# Minibinder edits against DNA polymerase-3 subunit chi

Target, DNA polymerase-3 subunit chi from Pseudoteredinibacter (possibly one domain of it): MTRVDFYILPEAGLDARHNFACRLVEKMFRLSQEVCVLTPNAQQCSDFGQRLWAHNPTSFIPHRCRSDDSSSQHELADRVWITHGDELLEHHNVLINLSSEQPSHFSRFERLLEIVVPDDDVVQSSRERYRFYQERGYPIANHDMRR

Starting binder: MEEYLITVTVKGRVYSFIVKFDPNNPKVVVEPAKGHSPPNFRGYTYEDYEEFQEKFKKQYEKVKKEYEKKLASQ

Computed backbone of the complex, before any changes:
Amino acid sequence: MTRVDFYILPEAGLDARHNFACRLVEKMFRLSQEVCVLTPNAQQCSDFGQRLWAHNPTSFIPHRCRSDDSSSQHELADRVWITHGDELLEHHNVLINLSSEQPSHFSRFERLLEIVVPDDDVVQSSRERYRFYQERGYPIANHDMRR
Amino acid sequence: MEEYLITVTVKGRVYSFIVKFDPNNPKVVVEPAKGHSPPNFRGYTYEDYEEFQEKFKKQYEKVKKEYEKKLASQ
């Protein structure tokens, strides 16, 4: 059964949310986990890939973006998939949700990571998703980073 | 602004980058050098990627140290 982790951040804004997501991707990659990152649209999908390399200038985490040229397969880059819309790569260990909606097919992943910043719209949609998972009996862990 | 060249060779492939330090911007910019493409890691194992990252990081630390010396001497 998918485990759901909510990370509650003190800092508002898309930059805070996406920078934390980059840290999670890097951690999961170094733990040999396969990671799917769901963004709300094609622009943010492409922007997140660029952010991932700029976030740590020495890491160069291999990844694929759905919004990039998909003409070739890269075995190492397939471990980190950045996407949008309804299409998620199956058979990944971790799904990171950067959208405002409950991800379709999230139950096929071992872990679902939700990131909450104090922006009103993110807080509201995150509460709705929390209730959705809780009502369906998914195990939820809360990580309060607001010290 | 100071710019430094980093060149890394892994699995017979040569990668060159320009590293830009700006005293007015704490975010370091790393770009492929002119005529070079970003690494796509096609055909790399995880060990090849780790070699790339370690080699780049070693050179990065050297150029960062050189930049810091330049600032201190000005």

All structures, and all judgments of whether an edit helped or hurt binding, were computed rather than measured.

## Design 1: F41Y

Per the model, F41Y moved binding downward, and the starting binder remained the working design. In a binder loop, Phe41 had rested against target Trp53, Phe60 and Pro62. Tyrosine kept Pro62 and hydrogen-bonded to the Phe60 backbone, but gave up packing against both aromatics. That loss may have outweighed the bond, even though binder Pro32 now reached Trp53.

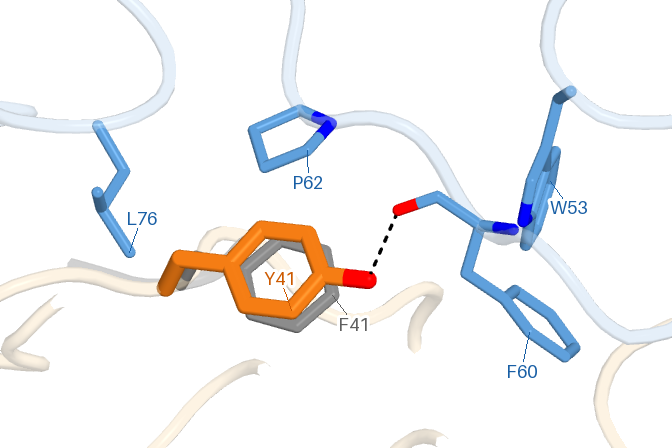
F41Y, with the old side chain in gray, the new one in orange and target Trp53, Phe60, Pro62 and Leu76 in blue. Here and below, any dashes link polar atoms that lie close in one sampled model; the text counts only contacts that most of the models share.

## Design 2: F56W

F56W scored as a large predicted loss and was dropped. Phe56, in the binder's first helix, had lain against target Thr58 and Phe60. Tryptophan kept both and added a hydrogen bond to the target's Pro57 backbone, while other binder residues gained contacts too. None of this explained the loss, though the larger ring may have fitted poorly.

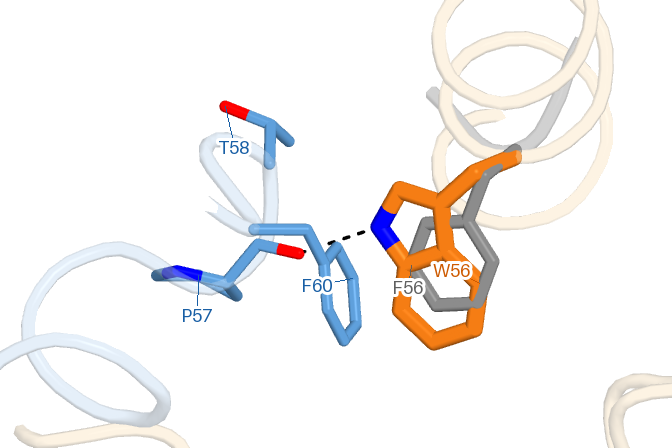
F56W beside target Pro57, Thr58 and Phe60.

## Design 3: P39L

The binder was changed by P39L, with essentially no net effect on predicted binding, so proline stayed. Loop residue Pro39 had sat against target Trp53, whereas leucine only grazed Trp53 and Phe60. Binder Pro38 also lost Trp53, but binder Arg42 gained hydrogen bonds to the target backbone at Ser71 and Gln73, perhaps compensating.

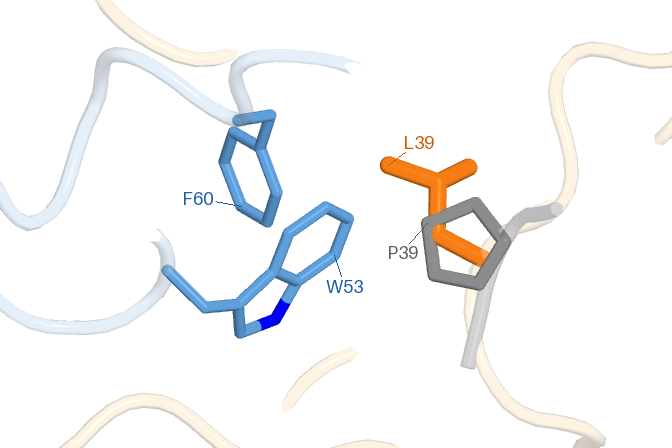
P39L beside target Trp53 and Phe60.

## Design 4: Y46Q

Modelled binding rose after Y46Q, which entered the working design. Tyr46, in the first helix, had leaned on target Phe29 and Leu76. Glutamine instead hydrogen-bonded to target Arg79, a natural partner for an amide oxygen. Binder Pro39 and Tyr49 also gained contact with target Phe60, and binder Gln53 bonded to the target's Ser59 backbone, so the benefit may have come partly from better seating overall.

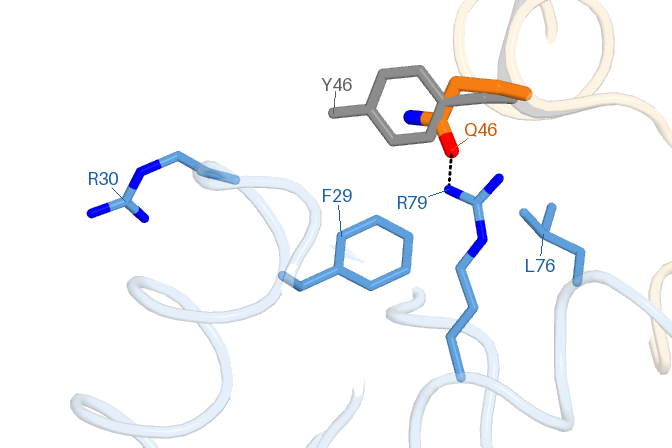
Y46Q among target Phe29, Arg30, Leu76 and Arg79.

## Design 5: Y49S

The verdict on Y49S was a large predicted loss, and it was discarded. From the first helix, Tyr49 had spanned target Phe29, Phe60, Pro62 and Leu76 while hydrogen-bonding to the Ser59 backbone. With serine, the binder could not be placed reliably. So short a side chain presumably could neither fill this hydrophobic patch nor reach the backbone.

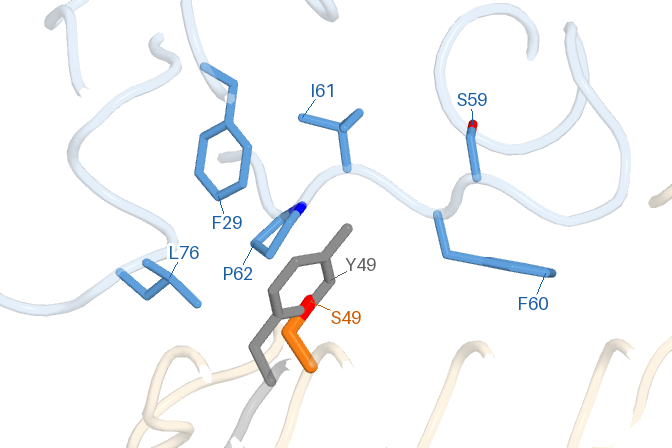
Y49S with target Phe29, Ser59, Phe60, Pro62 and Leu76.

## Design 6: F56L

F56L was predicted to impair binding and was not kept. Leucine touched target Thr58 and Phe60, as phenylalanine had. Binder Tyr49 lost target Phe60, although binder Arg42 and Gln46 gained contacts. A branched aliphatic group probably covered this surface less well than a flat ring.

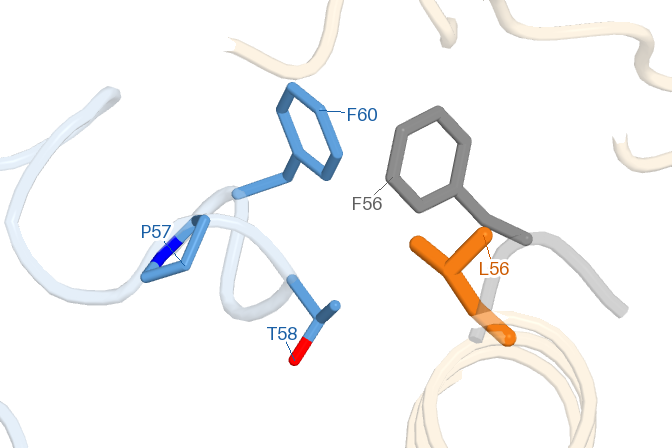
F56L near target Pro57, Thr58 and Phe60.

## Design 7: G43Y

In the model, G43Y sent binding sharply downward, so glycine stayed. Binder Gly43 had only brushed target Glu75, and tyrosine found no lasting partner. Binder Pro39 lost target Phe60, and binder Gln53 lost its bond to the target's Thr58 backbone. Glycine permits backbone angles that other residues disfavor, which this loop may have needed.

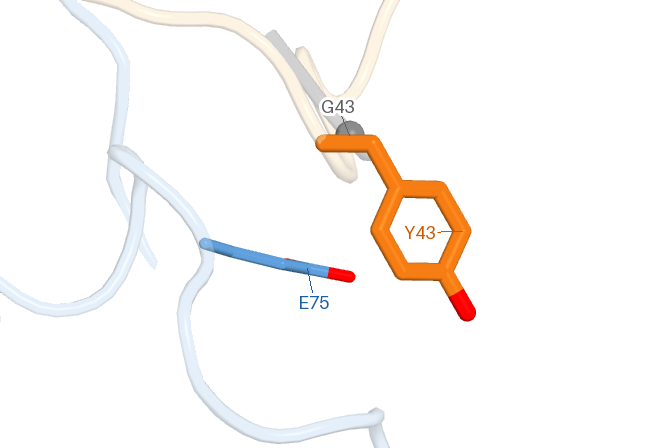
G43Y near target Glu75.

## Design 8: F41V

F41V came out as a large predicted loss and was set aside. In the working design, binder Phe41 lay against target Phe60 and Pro62. With valine, no trustworthy binding arrangement emerged. Its short, branched side chain likely could not reach from the loop to those residues.

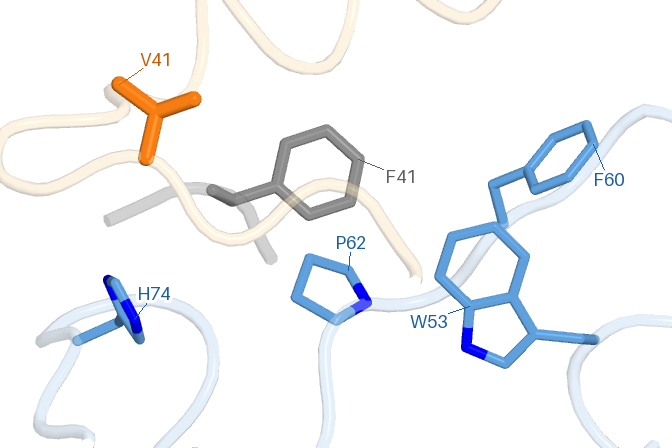
F41V with target Trp53, Phe60, Pro62 and His74.

## Design 9: N40L

What followed N40L was a severe impairment of predicted binding, and asparagine was retained. Loop residue Asn40 had rested against target His74, while leucine made no persistent contact. Binder Pro39 and Gln53 also lost packing against target Phe60 and Ser59, respectively. The small polar amide may have helped shape the loop as well as suiting the histidine.

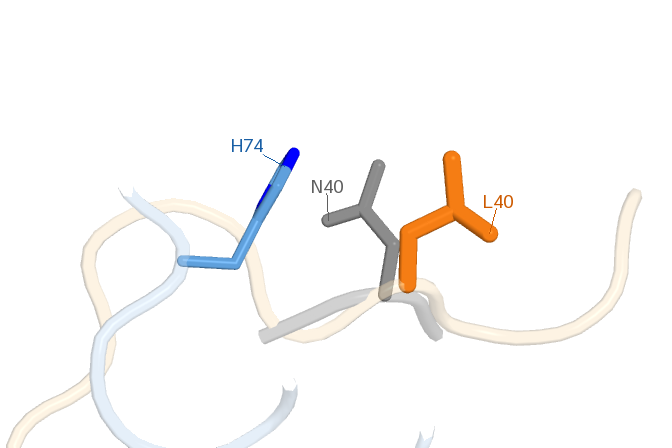
N40L beside target His74.

## Design 10: P38Y

Computed binding moved upward with P38Y, which joined Y46Q in the working design. Binder Pro38 had by then only skimmed target Trp53. Tyrosine settled against it, plausibly because a broad ring could cover more of the indole. Binder Lys27 also gained a hydrogen bond to the target's Ala54 backbone, while binder Gln53 lost its Thr58 bond and its packing against Ser59.

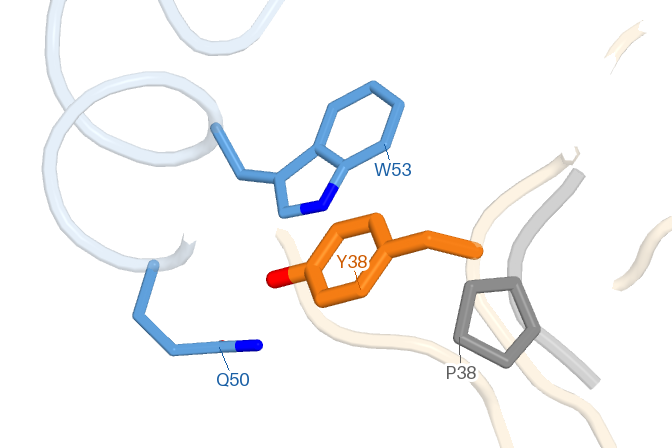
P38Y beside target Gln50 and Trp53.

## Design 11: Q46H

Q46H scored as about neutral for predicted binding, so glutamine stayed. Histidine gave up the hydrogen bond to target Arg79 and only lightly touched Arg79 and Leu76. Binder Lys27 gained a bond to the target's His55 backbone. Either that compensated, or the Arg79 bond mattered less than replacing the original tyrosine.

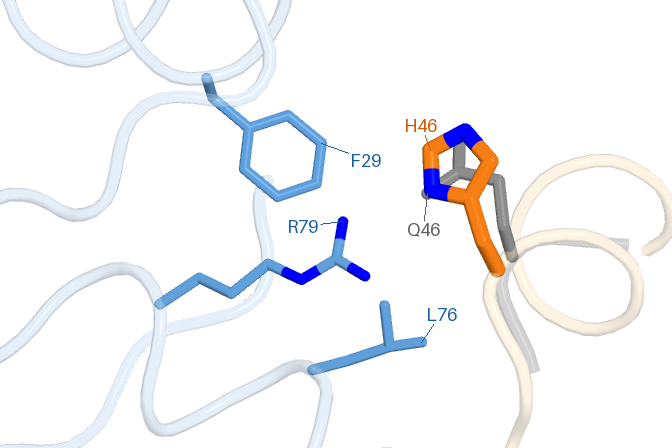
Q46H among target Phe29, Leu76 and Arg79.

## Design 12: F56L

Applied with Tyr38 in place, F56L weakened predicted binding and was dropped. Leucine retained target Thr58 and Phe60. Binder Val30 and Tyr38 gained contact with that phenylalanine, while binder Lys27 lost its bond to target Ala54. The extra contacts apparently could not replace the ring.

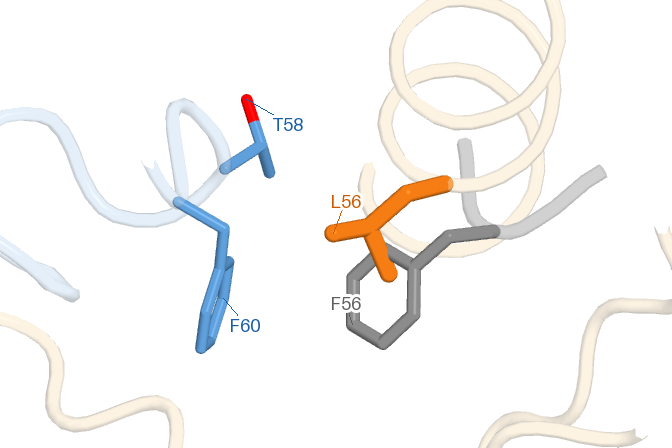
F56L against target Thr58 and Phe60.

## Design 13: F56K

Per the model, binding fell steeply after F56K, which was not carried forward. Lysine still touched target Phe60 and hydrogen-bonded to the Pro57 backbone, but lost Thr58. Binder Tyr49 and Gln53 both lost their bonds to the target's Ser59 backbone, with Tyr49 switching to that of Phe60. A flexible, charged chain was probably a poor substitute for a rigid nonpolar ring.

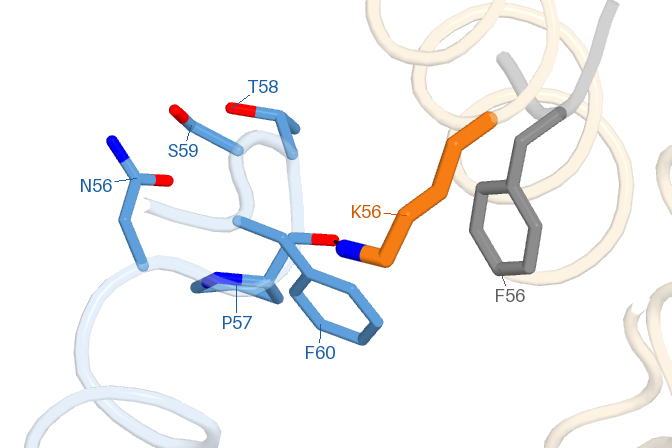
F56K along target Asn56, Pro57, Thr58, Ser59 and Phe60.

## Design 14: F41Y

Scored with Gln46 and Tyr38 present, F41Y was a predicted gain and entered the working design. Binder Phe41 had touched target Phe60 and Pro62. Tyrosine kept Pro62, hydrogen-bonded to the Phe60 backbone and reached Leu76. Binder Tyr38 picked up target Phe60 as binder Pro39 and Tyr49 lost it.

The same edit had lowered predicted binding in the starting binder, where it cost position 41 its contact with target Trp53. Here that contact was already gone and Tyr38 covered Trp53, so the new bond may have come more cheaply. Neither earlier edit was isolated as the cause.

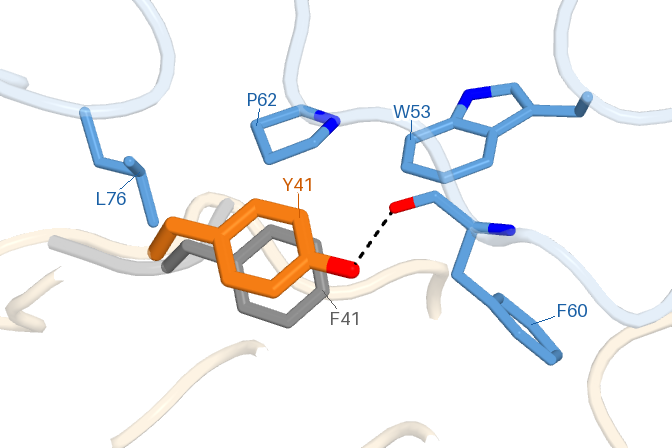
F41Y among target Trp53, Phe60, Pro62 and Leu76.

## Design 15: Y60F

The binder was changed by Y60F, and predicted binding held about level, so tyrosine remained. Either ring at this position in the first helix rested on target Thr58, suggesting that the hydroxyl contributed little.

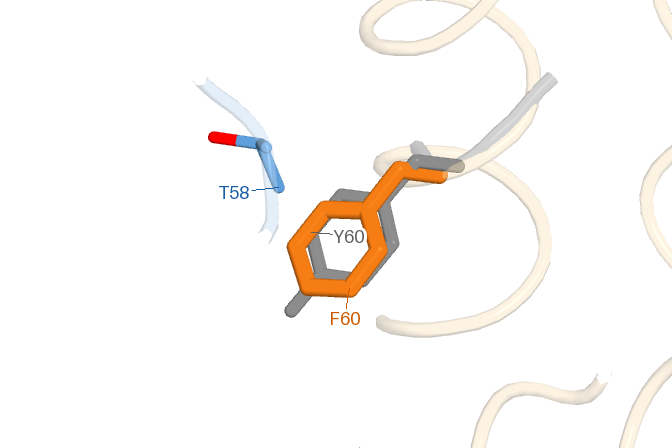
Binder edit Y60F beside target Thr58.

## Design 16: F56L

With Tyr41 in place, F56L moved modelled binding downward and was not kept. Leucine still met target Thr58 and Phe60, but binder Tyr41, Phe52 and Lys57 lost target Leu76, Phe60 and Thr58, respectively, despite gains elsewhere. As before, the flat ring seemed the better fit.

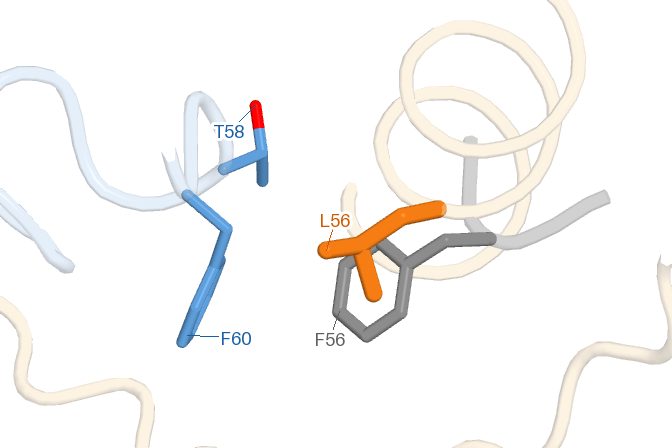
F56L with target Thr58 and Phe60.

## What the predictions favored

The best design carried P38Y, F41Y and Y46Q. Its predicted binding was far better than the starting binder's, and its interface was modelled with confidence.

Final binder: MEEYLITVTVKGRVYSFIVKFDPNNPKVVVEPAKGHSYPNYRGYTQEDYEEFQEKFKKQYEKVKKEYEKKLASQ

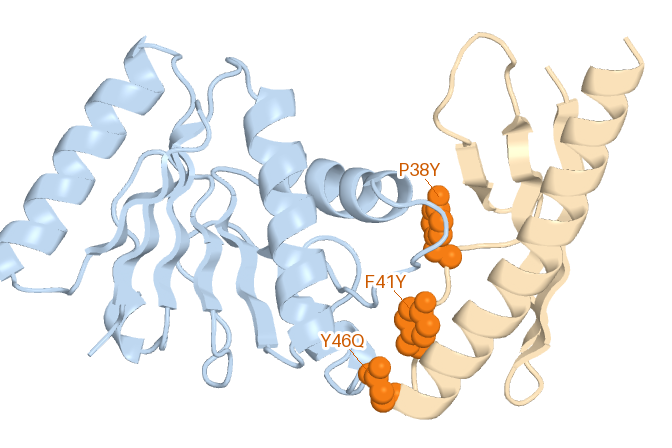
The final complex, with the target in pale blue, the binder in pale orange and side chains that differ from the start as orange spheres.

The predictions favored aromatic cover of the target's hydrophobic surface, combined with hydrogen bonds to the backbone of its loop at Ser59 and Phe60. Binder Tyr49 supplied both, covering target Phe29, Pro62 and Leu76. Binder position 56 needed phenylalanine against target Thr58 and Phe60, and position 38 did better with tyrosine than proline against target Trp53. Position 41 called for an aromatic ring, with tyrosine preferred only once Tyr38 and Gln46 were present.

Near target Arg79, binder position 46 favored polar glutamine over tyrosine, and histidine served about as well. Binder Asn40, against target His74, and Gly43 were best left alone, while position 39 tolerated leucine and position 60 phenylalanine.

The changes to avoid in the binder were small side chains at 41 or 49, leucine at 40, bulk at 43, and tryptophan, leucine or lysine at 56. An added hydrogen bond did not by itself ensure better predicted binding.